# Mutating a minibinder against a xylose isomerase-like TIM barrel protein

The target is a xylose isomerase-like TIM barrel domain-containing protein from a Verrucomicrobiota bacterium.

Target sequence: MLDEIAAPHVGYWHDMGHIQIKENLGFLDHAEWLRTIAHRTIGCHMQDVNWPGQDHQPPFLGDMKLEPLTRLLPENCQIVWELSPRLSSEEVIQSRGIWKERFGE

Starting binder: KKKFPVFEAEYNDNDDDDDDDDDDYYIRIYVVDDDDGDLVAFVRNEDDDEPRVAVFDSPNFDTLANLVKRYLKRRYGVDDDDVRIIVDDD

Predicted structure:
């Protein structure tokens, strides 16, 4: 049975920072990648990046054009923030406030 | 293990593996007095070379705890029974 090995429930988890760093290094177009992989995307590890590679920064407080990229995620994509432990709680809370304003939560 | 959110793992065979420092894991939920009244959880795993803090919020403690437990199970394979959640007030 050729289809018993298929894993249709296996999904892609997008790392927003890792892919942004690859774009910053010139290896790909981040938005084009998100559009290409959208049909497989089930989750996203959310973060911002300070140019060129300081990742795990609070969303909207770094250098990424984060809002248009995030809107390319599928509607049912599970978004989980994973940030630097060096951030203060105040920075994280500020970031979540901006997030709620932009995405209507 | 005492830097930020720490969660306690059950010490069955996995705790006896003891590749973590003291194998105590506590999830600290930082209570935020904002317009929405959200509870905010900061979840850190100290075993990584580049440790990360996952962030969750909810106005409901049980919902928040379940979000954290689901994340720990998916990300690190931690069973729900191995998680201890500590609420921090500020």

Every structure and binding outcome here is a computed prediction, not an experimental measurement.

## D34R

Problem: What happens when D34R reverses a charge on the starting binder's first strand?

Solution: The mutation is predicted to weaken binding. Asp34 only grazes the target's Lys100, and the mutant cannot be placed reliably on the target. Repulsion between arginine and that lysine is possible, but the uncertain structure cannot confirm it. The starting design remains the baseline.

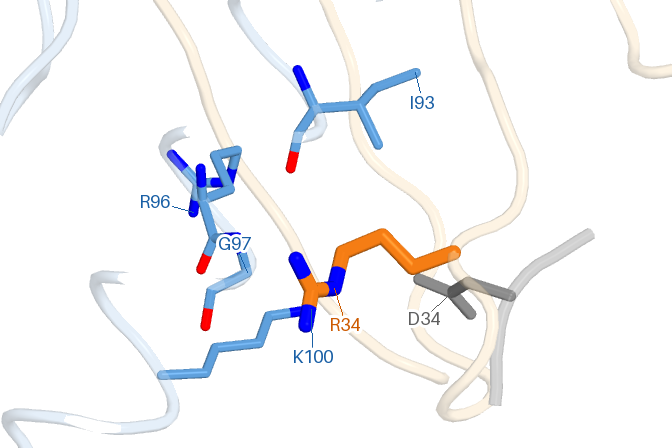
D34R overlaid on the starting pose, with the old side chain gray, the new one orange, and target Ile93, Arg96, Gly97 and Lys100 blue. In every panel, a dashed line is a polar contact in that particular model; the text counts only contacts that most of the models share.

## D57F

Problem: How does D57F, an aromatic ring in place of an acid on the third strand, affect binding?

Solution: This mutant is predicted to bind better and becomes the baseline. Asp57 forms salt bridges with the target's Arg96 and Lys100, whereas Phe57 lies against Trp81, Val92 and Arg96. The binder shifts, and its Asp38 picks up the salt bridge to Arg96. Covering a nonpolar patch while a neighbor handles the charge probably explains the gain.

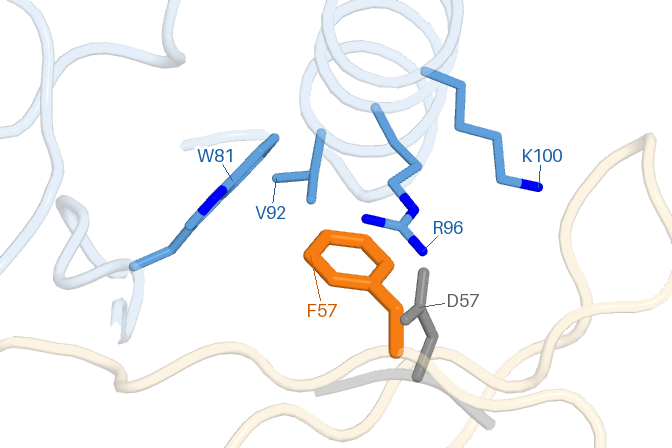
D57F with target Trp81, Val92, Arg96 and Lys100.

## R70Q and G77H

Problem: What comes of pairing R70Q in the binder's helix with G77H in a loop?

Solution: Predicted binding is essentially unchanged, and neither mutation is kept. Arg70 rests against the target's Gln78, which the shorter Gln70 only brushes. Binder position 77 makes no lasting contact as glycine or histidine. The pose shifts, and contacts gained elsewhere may offset those lost.

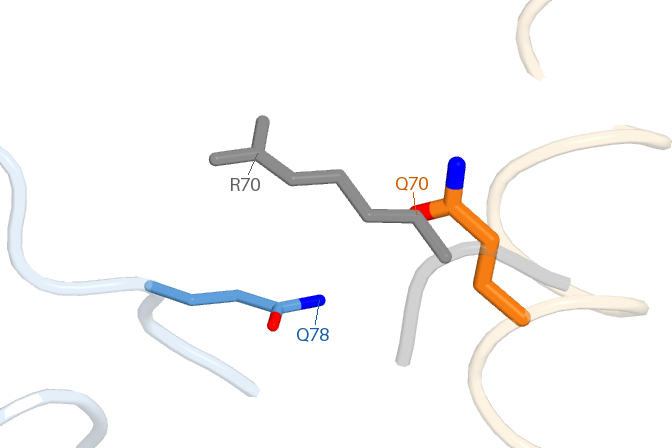
R70Q with target Gln78.

## R44Y

Problem: Does R44Y, on the second strand, change the prediction?

Solution: The mutant scores about level with the baseline, which stays. Arg44 hardly reaches the target's Pro85, and Tyr44 finds no steady partner. Although the binder shifts and trades some contacts, this marginal one appears dispensable.

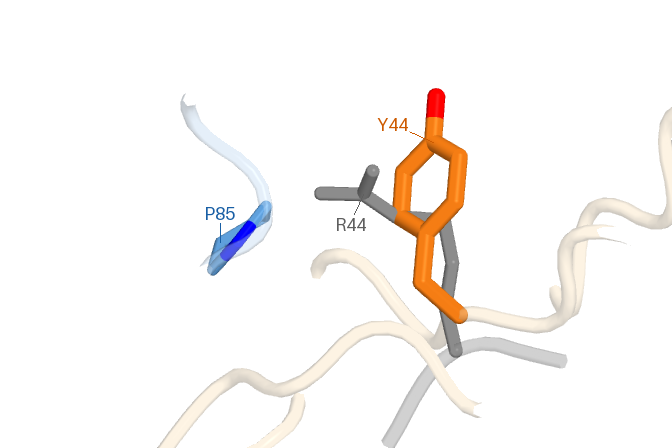
R44Y with target Pro85.

## F42H

Problem: On the same strand, F42H swaps one ring for another; how does it fare?

Solution: It is predicted to bind worse and is dropped. Phe42 sits against Ser89 and Val92 on a target helix, while His42 holds no steady contact. The salt bridge from binder Asp36 to target Lys100 also disappears. The smaller, more polar ring is probably a poorer partner for valine.

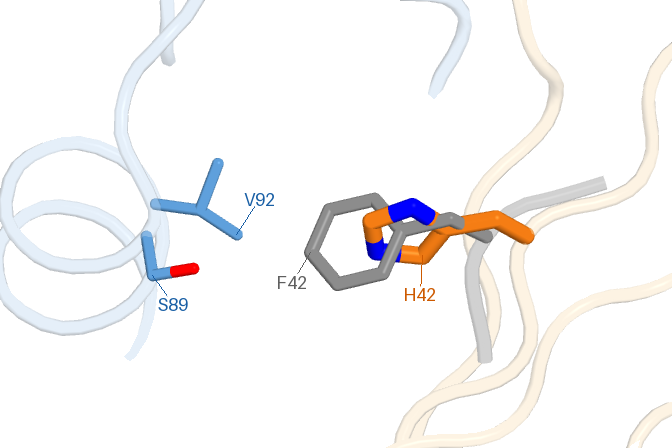
F42H with target Ser89 and Val92.

## R44A

Problem: What is the effect of trimming the second-strand arginine with R44A?

Solution: The mutant scores below the baseline and is set aside. Ala44 loses the faint contact with target Pro85, but so does tyrosine at no apparent cost, so the contacts do not explain the result. A large side chain may support the binder's own strand better.

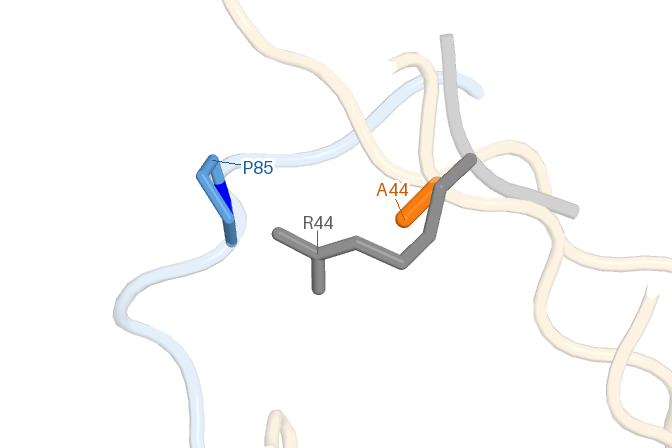
R44A with target Pro85.

## F57I

Problem: How does F57I, which keeps this third-strand position hydrophobic, compare?

Solution: Binding is predicted to weaken sharply, so Phe57 stays. Its ring spans the target's Trp81, Val92 and Arg96, whereas the isoleucine mutant yields no trustworthy binding arrangement. A shorter, branched side chain may be unable to cover that surface.

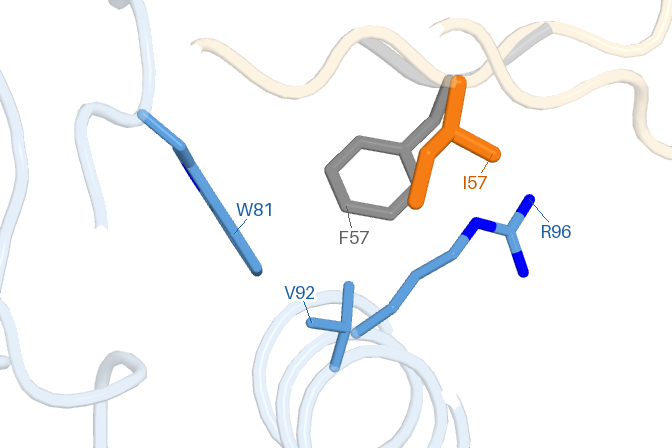
F57I with target Trp81, Val92 and Arg96.

## D38Q

Problem: What follows when D38Q neutralizes an acid on the second strand?

Solution: The mutation is predicted to weaken binding and is not kept. Asp38 forms salt bridges with the target's Arg96 and Lys100, but Gln38 merely skims Arg96. An amide can hydrogen-bond, yet these basic residues seem to call for a negative charge.

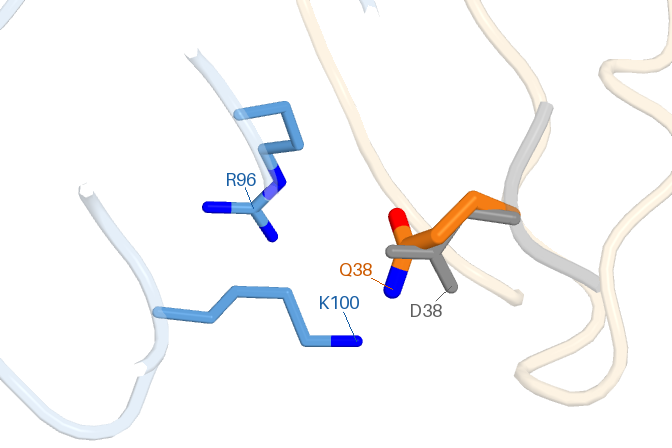
D38Q with target Arg96 and Lys100.

## D38E and V53M

Problem: How does the binder respond to longer side chains from D38E on the second strand and V53M on the third?

Solution: The double mutant scores above the baseline and replaces it. Glu38 preserves the salt bridges to target Arg96 and Lys100. Met53 keeps valine's backbone hydrogen bond with target Leu83 and its contact with Pro85, and now also nestles against Leu83 and Ser84. Extra reach may help, but the pose shifts too, and neither mutation can be credited alone.

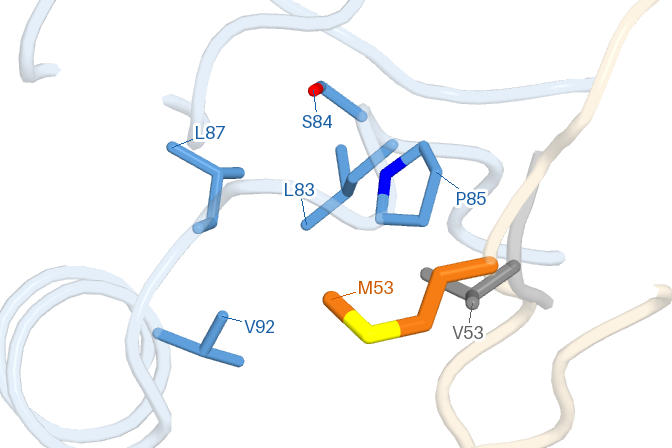
V53M with target Leu83, Ser84, Pro85, Leu87 and Val92.

## F57L

Problem: What does leucine do on the third strand in F57L?

Solution: This mutant is predicted to bind much worse, and the baseline stands. Leu57 still meets the target's Arg96 but loses Trp81 and Val92. Together with the isoleucine result, this suggests that the site needs the reach and flat face of a ring, beyond simple hydrophobicity.

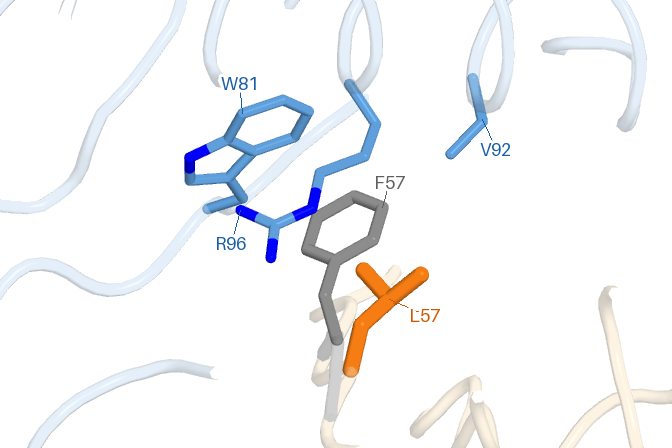
F57L with target Trp81, Val92 and Arg96.

## R52Y and R74A

Problem: What happens with R52Y on the third strand and R74A in the helix?

Solution: Together they are predicted to weaken binding, and both are discarded. Tyr52 stays against target His56 and adds Leu83, but lacks arginine's hydrogen bond to His56. Ala74 gives up Arg74's contact with target Trp13 and hydrogen bond to His45. Binder Tyr71 also loses its hydrogen bond to target Glu82. Lost polar contacts are a plausible cause, though either mutation could be responsible.

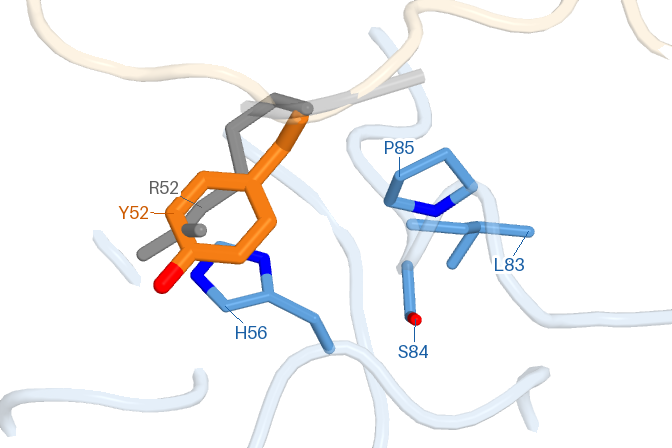
R52Y with target His56, Leu83, Ser84 and Pro85.

## F56Y

Problem: F56Y adds a hydroxyl to a third-strand ring; what is the result?

Solution: The mutant scores far below the baseline and is dropped. Phe56 leans on the target's Val80, and Tyr56 loses that contact. Binder Tyr71 also parts from target Val80 and Glu82, and binder Arg74 from target Trp13. The hydroxyl may fit poorly in this nonpolar spot and unsettle the binder's helix.

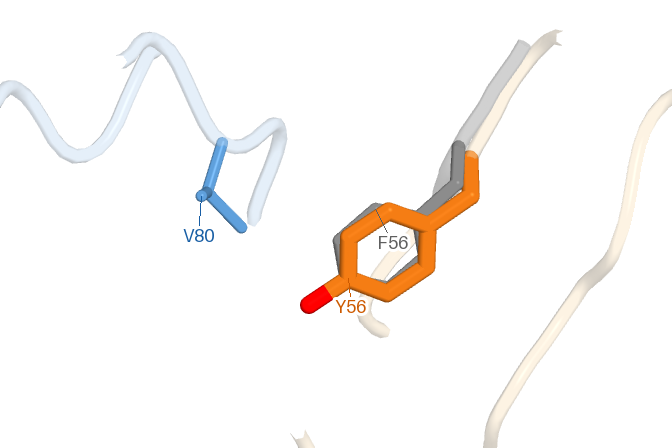
F56Y with target Val80.

## Y30R

Problem: How does Y30R, on the first strand, alter the prediction?

Solution: It is predicted to strengthen binding, giving a new baseline. Tyr30 has no steady partner, while Arg30 hydrogen-bonds to the target's Ser89, probably helped by its long, flexible reach. Other contacts rearrange as well: binder Leu67 and Arg70 engage target Gln78, and binder Tyr71 loses its hydrogen bond to target Glu82. The benefit may therefore be partly indirect.

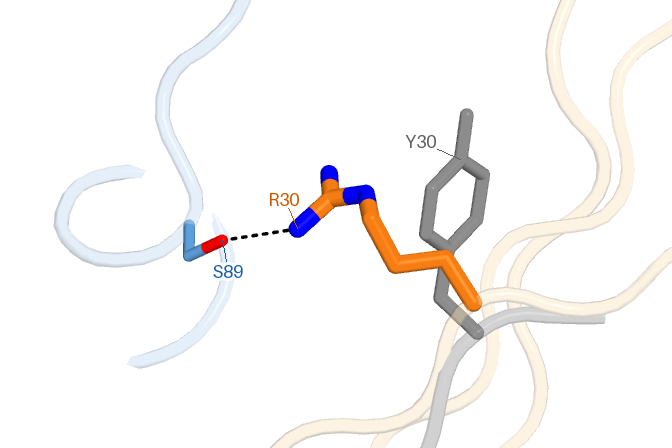
Y30R with target Ser89, the earlier binder overlaid on the new pose.

## D34E and R52K

Problem: What do D34E on the first strand and R52K on the third do, given that both conserve charge?

Solution: The pair is predicted to bind far worse and is not adopted. Asp34 now touches target Ile93, a contact Glu34 loses. Lys52 remains against target His56 and Glu82 but lacks arginine's hydrogen bond to His56. Binder Leu67 and Arg70 also let go of target Gln78. Side-chain shape seems to matter beyond charge, although the two effects cannot be separated.

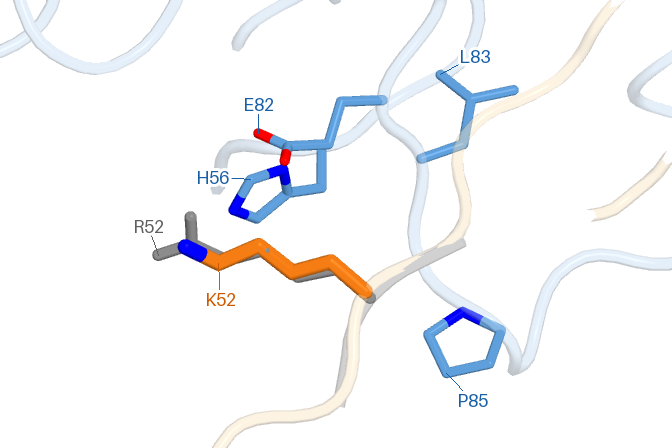
R52K with target His56, Glu82, Leu83 and Pro85.

## M53R

Problem: How does a positive charge on the third strand, from M53R, affect binding?

Solution: Predicted binding weakens greatly, so Met53 stays. Arg53 keeps the backbone hydrogen bond with target Leu83 and the contact with Pro85, so its own contacts do not explain the drop. Elsewhere, binder Asp34 and Phe42 lose target Ile93 and Ser89, respectively. A bulky charged group may disturb a site that accepts nonpolar valine and methionine.

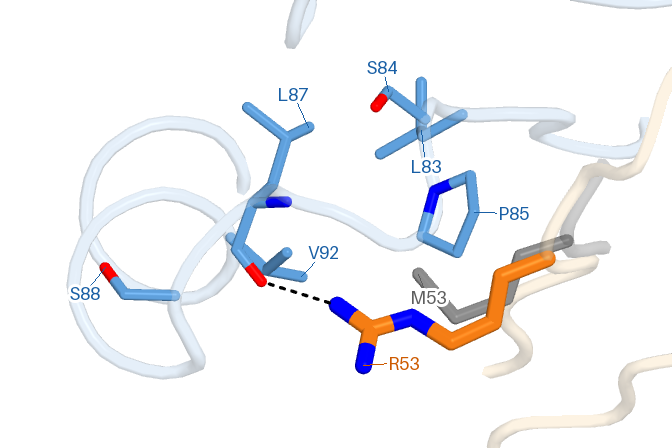
M53R with target Leu83, Ser84, Pro85, Leu87, Ser88 and Val92.

## V32N

Problem: What happens when V32N makes a first-strand position polar?

Solution: The mutant scores below the baseline and is not kept. Val32 lightly brushes target Ser89 and Ile93, while Asn32 has no steady contact. The pose shifts, separating binder Asp34 from target Ile93 among other changes. Valine favors strands more than asparagine does, so its role may be partly structural.

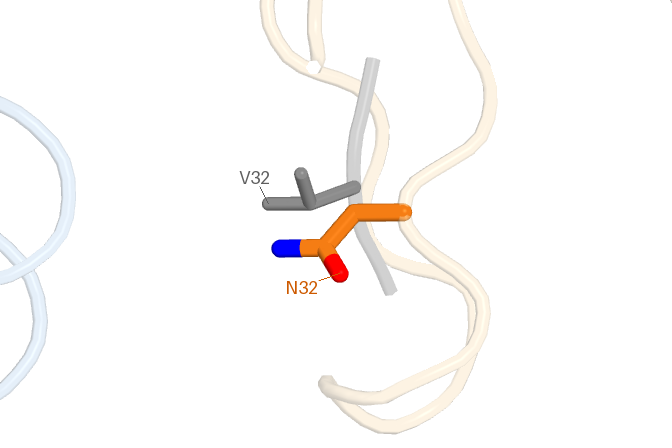
V32N, with the earlier binder overlaid on the new pose and no target residue near enough to draw.

## The resulting design and what the target favors

The best design carries Y30R, D38E, V53M and D57F. It is predicted to bind far better than the starting binder, with a confidently modelled interface.

Final binder: KKKFPVFEAEYNDNDDDDDDDDDDYYIRIRVVDDDDGELVAFVRNEDDDEPRMAVFFSPNFDTLANLVKRYLKRRYGVDDDDVRIIVDDD

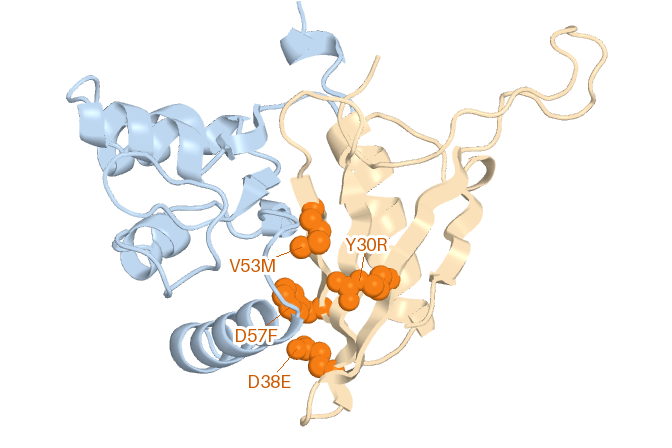
The final complex, with the target pale blue, the binder pale orange and the mutated side chains as orange spheres.

The predictions favor a binder whose third strand pairs with the target's, through backbone hydrogen bonds from positions 53 and 55 to target Leu83 and Trp81. Nonpolar side chains surround this pairing: methionine at 53 by target Pro85, and phenylalanine at 42 against Ser89 and Val92, at 56 against Val80, and at 57 across Trp81, Val92 and Arg96.

Around that core, the favored design has acids at 36 and 38 facing the target's Lys100 and Arg96, and arginine at 30 reaching Ser89. Binder Arg52 hydrogen-bonds to target His56, and binder Arg74 to the backbone of target Ile42 and Asn76, though both arginines are mutated only in pairs. Binder Tyr71, never mutated, covers target Trp13, His45 and Val80.

The predictions argue against isoleucine or leucine at binder position 57, tyrosine at 56, histidine at 42, arginine at 34 or 53, glutamine at 38, alanine at 44 and asparagine at 32. Even close chemical relatives can be poor substitutes for the phenylalanines on this surface.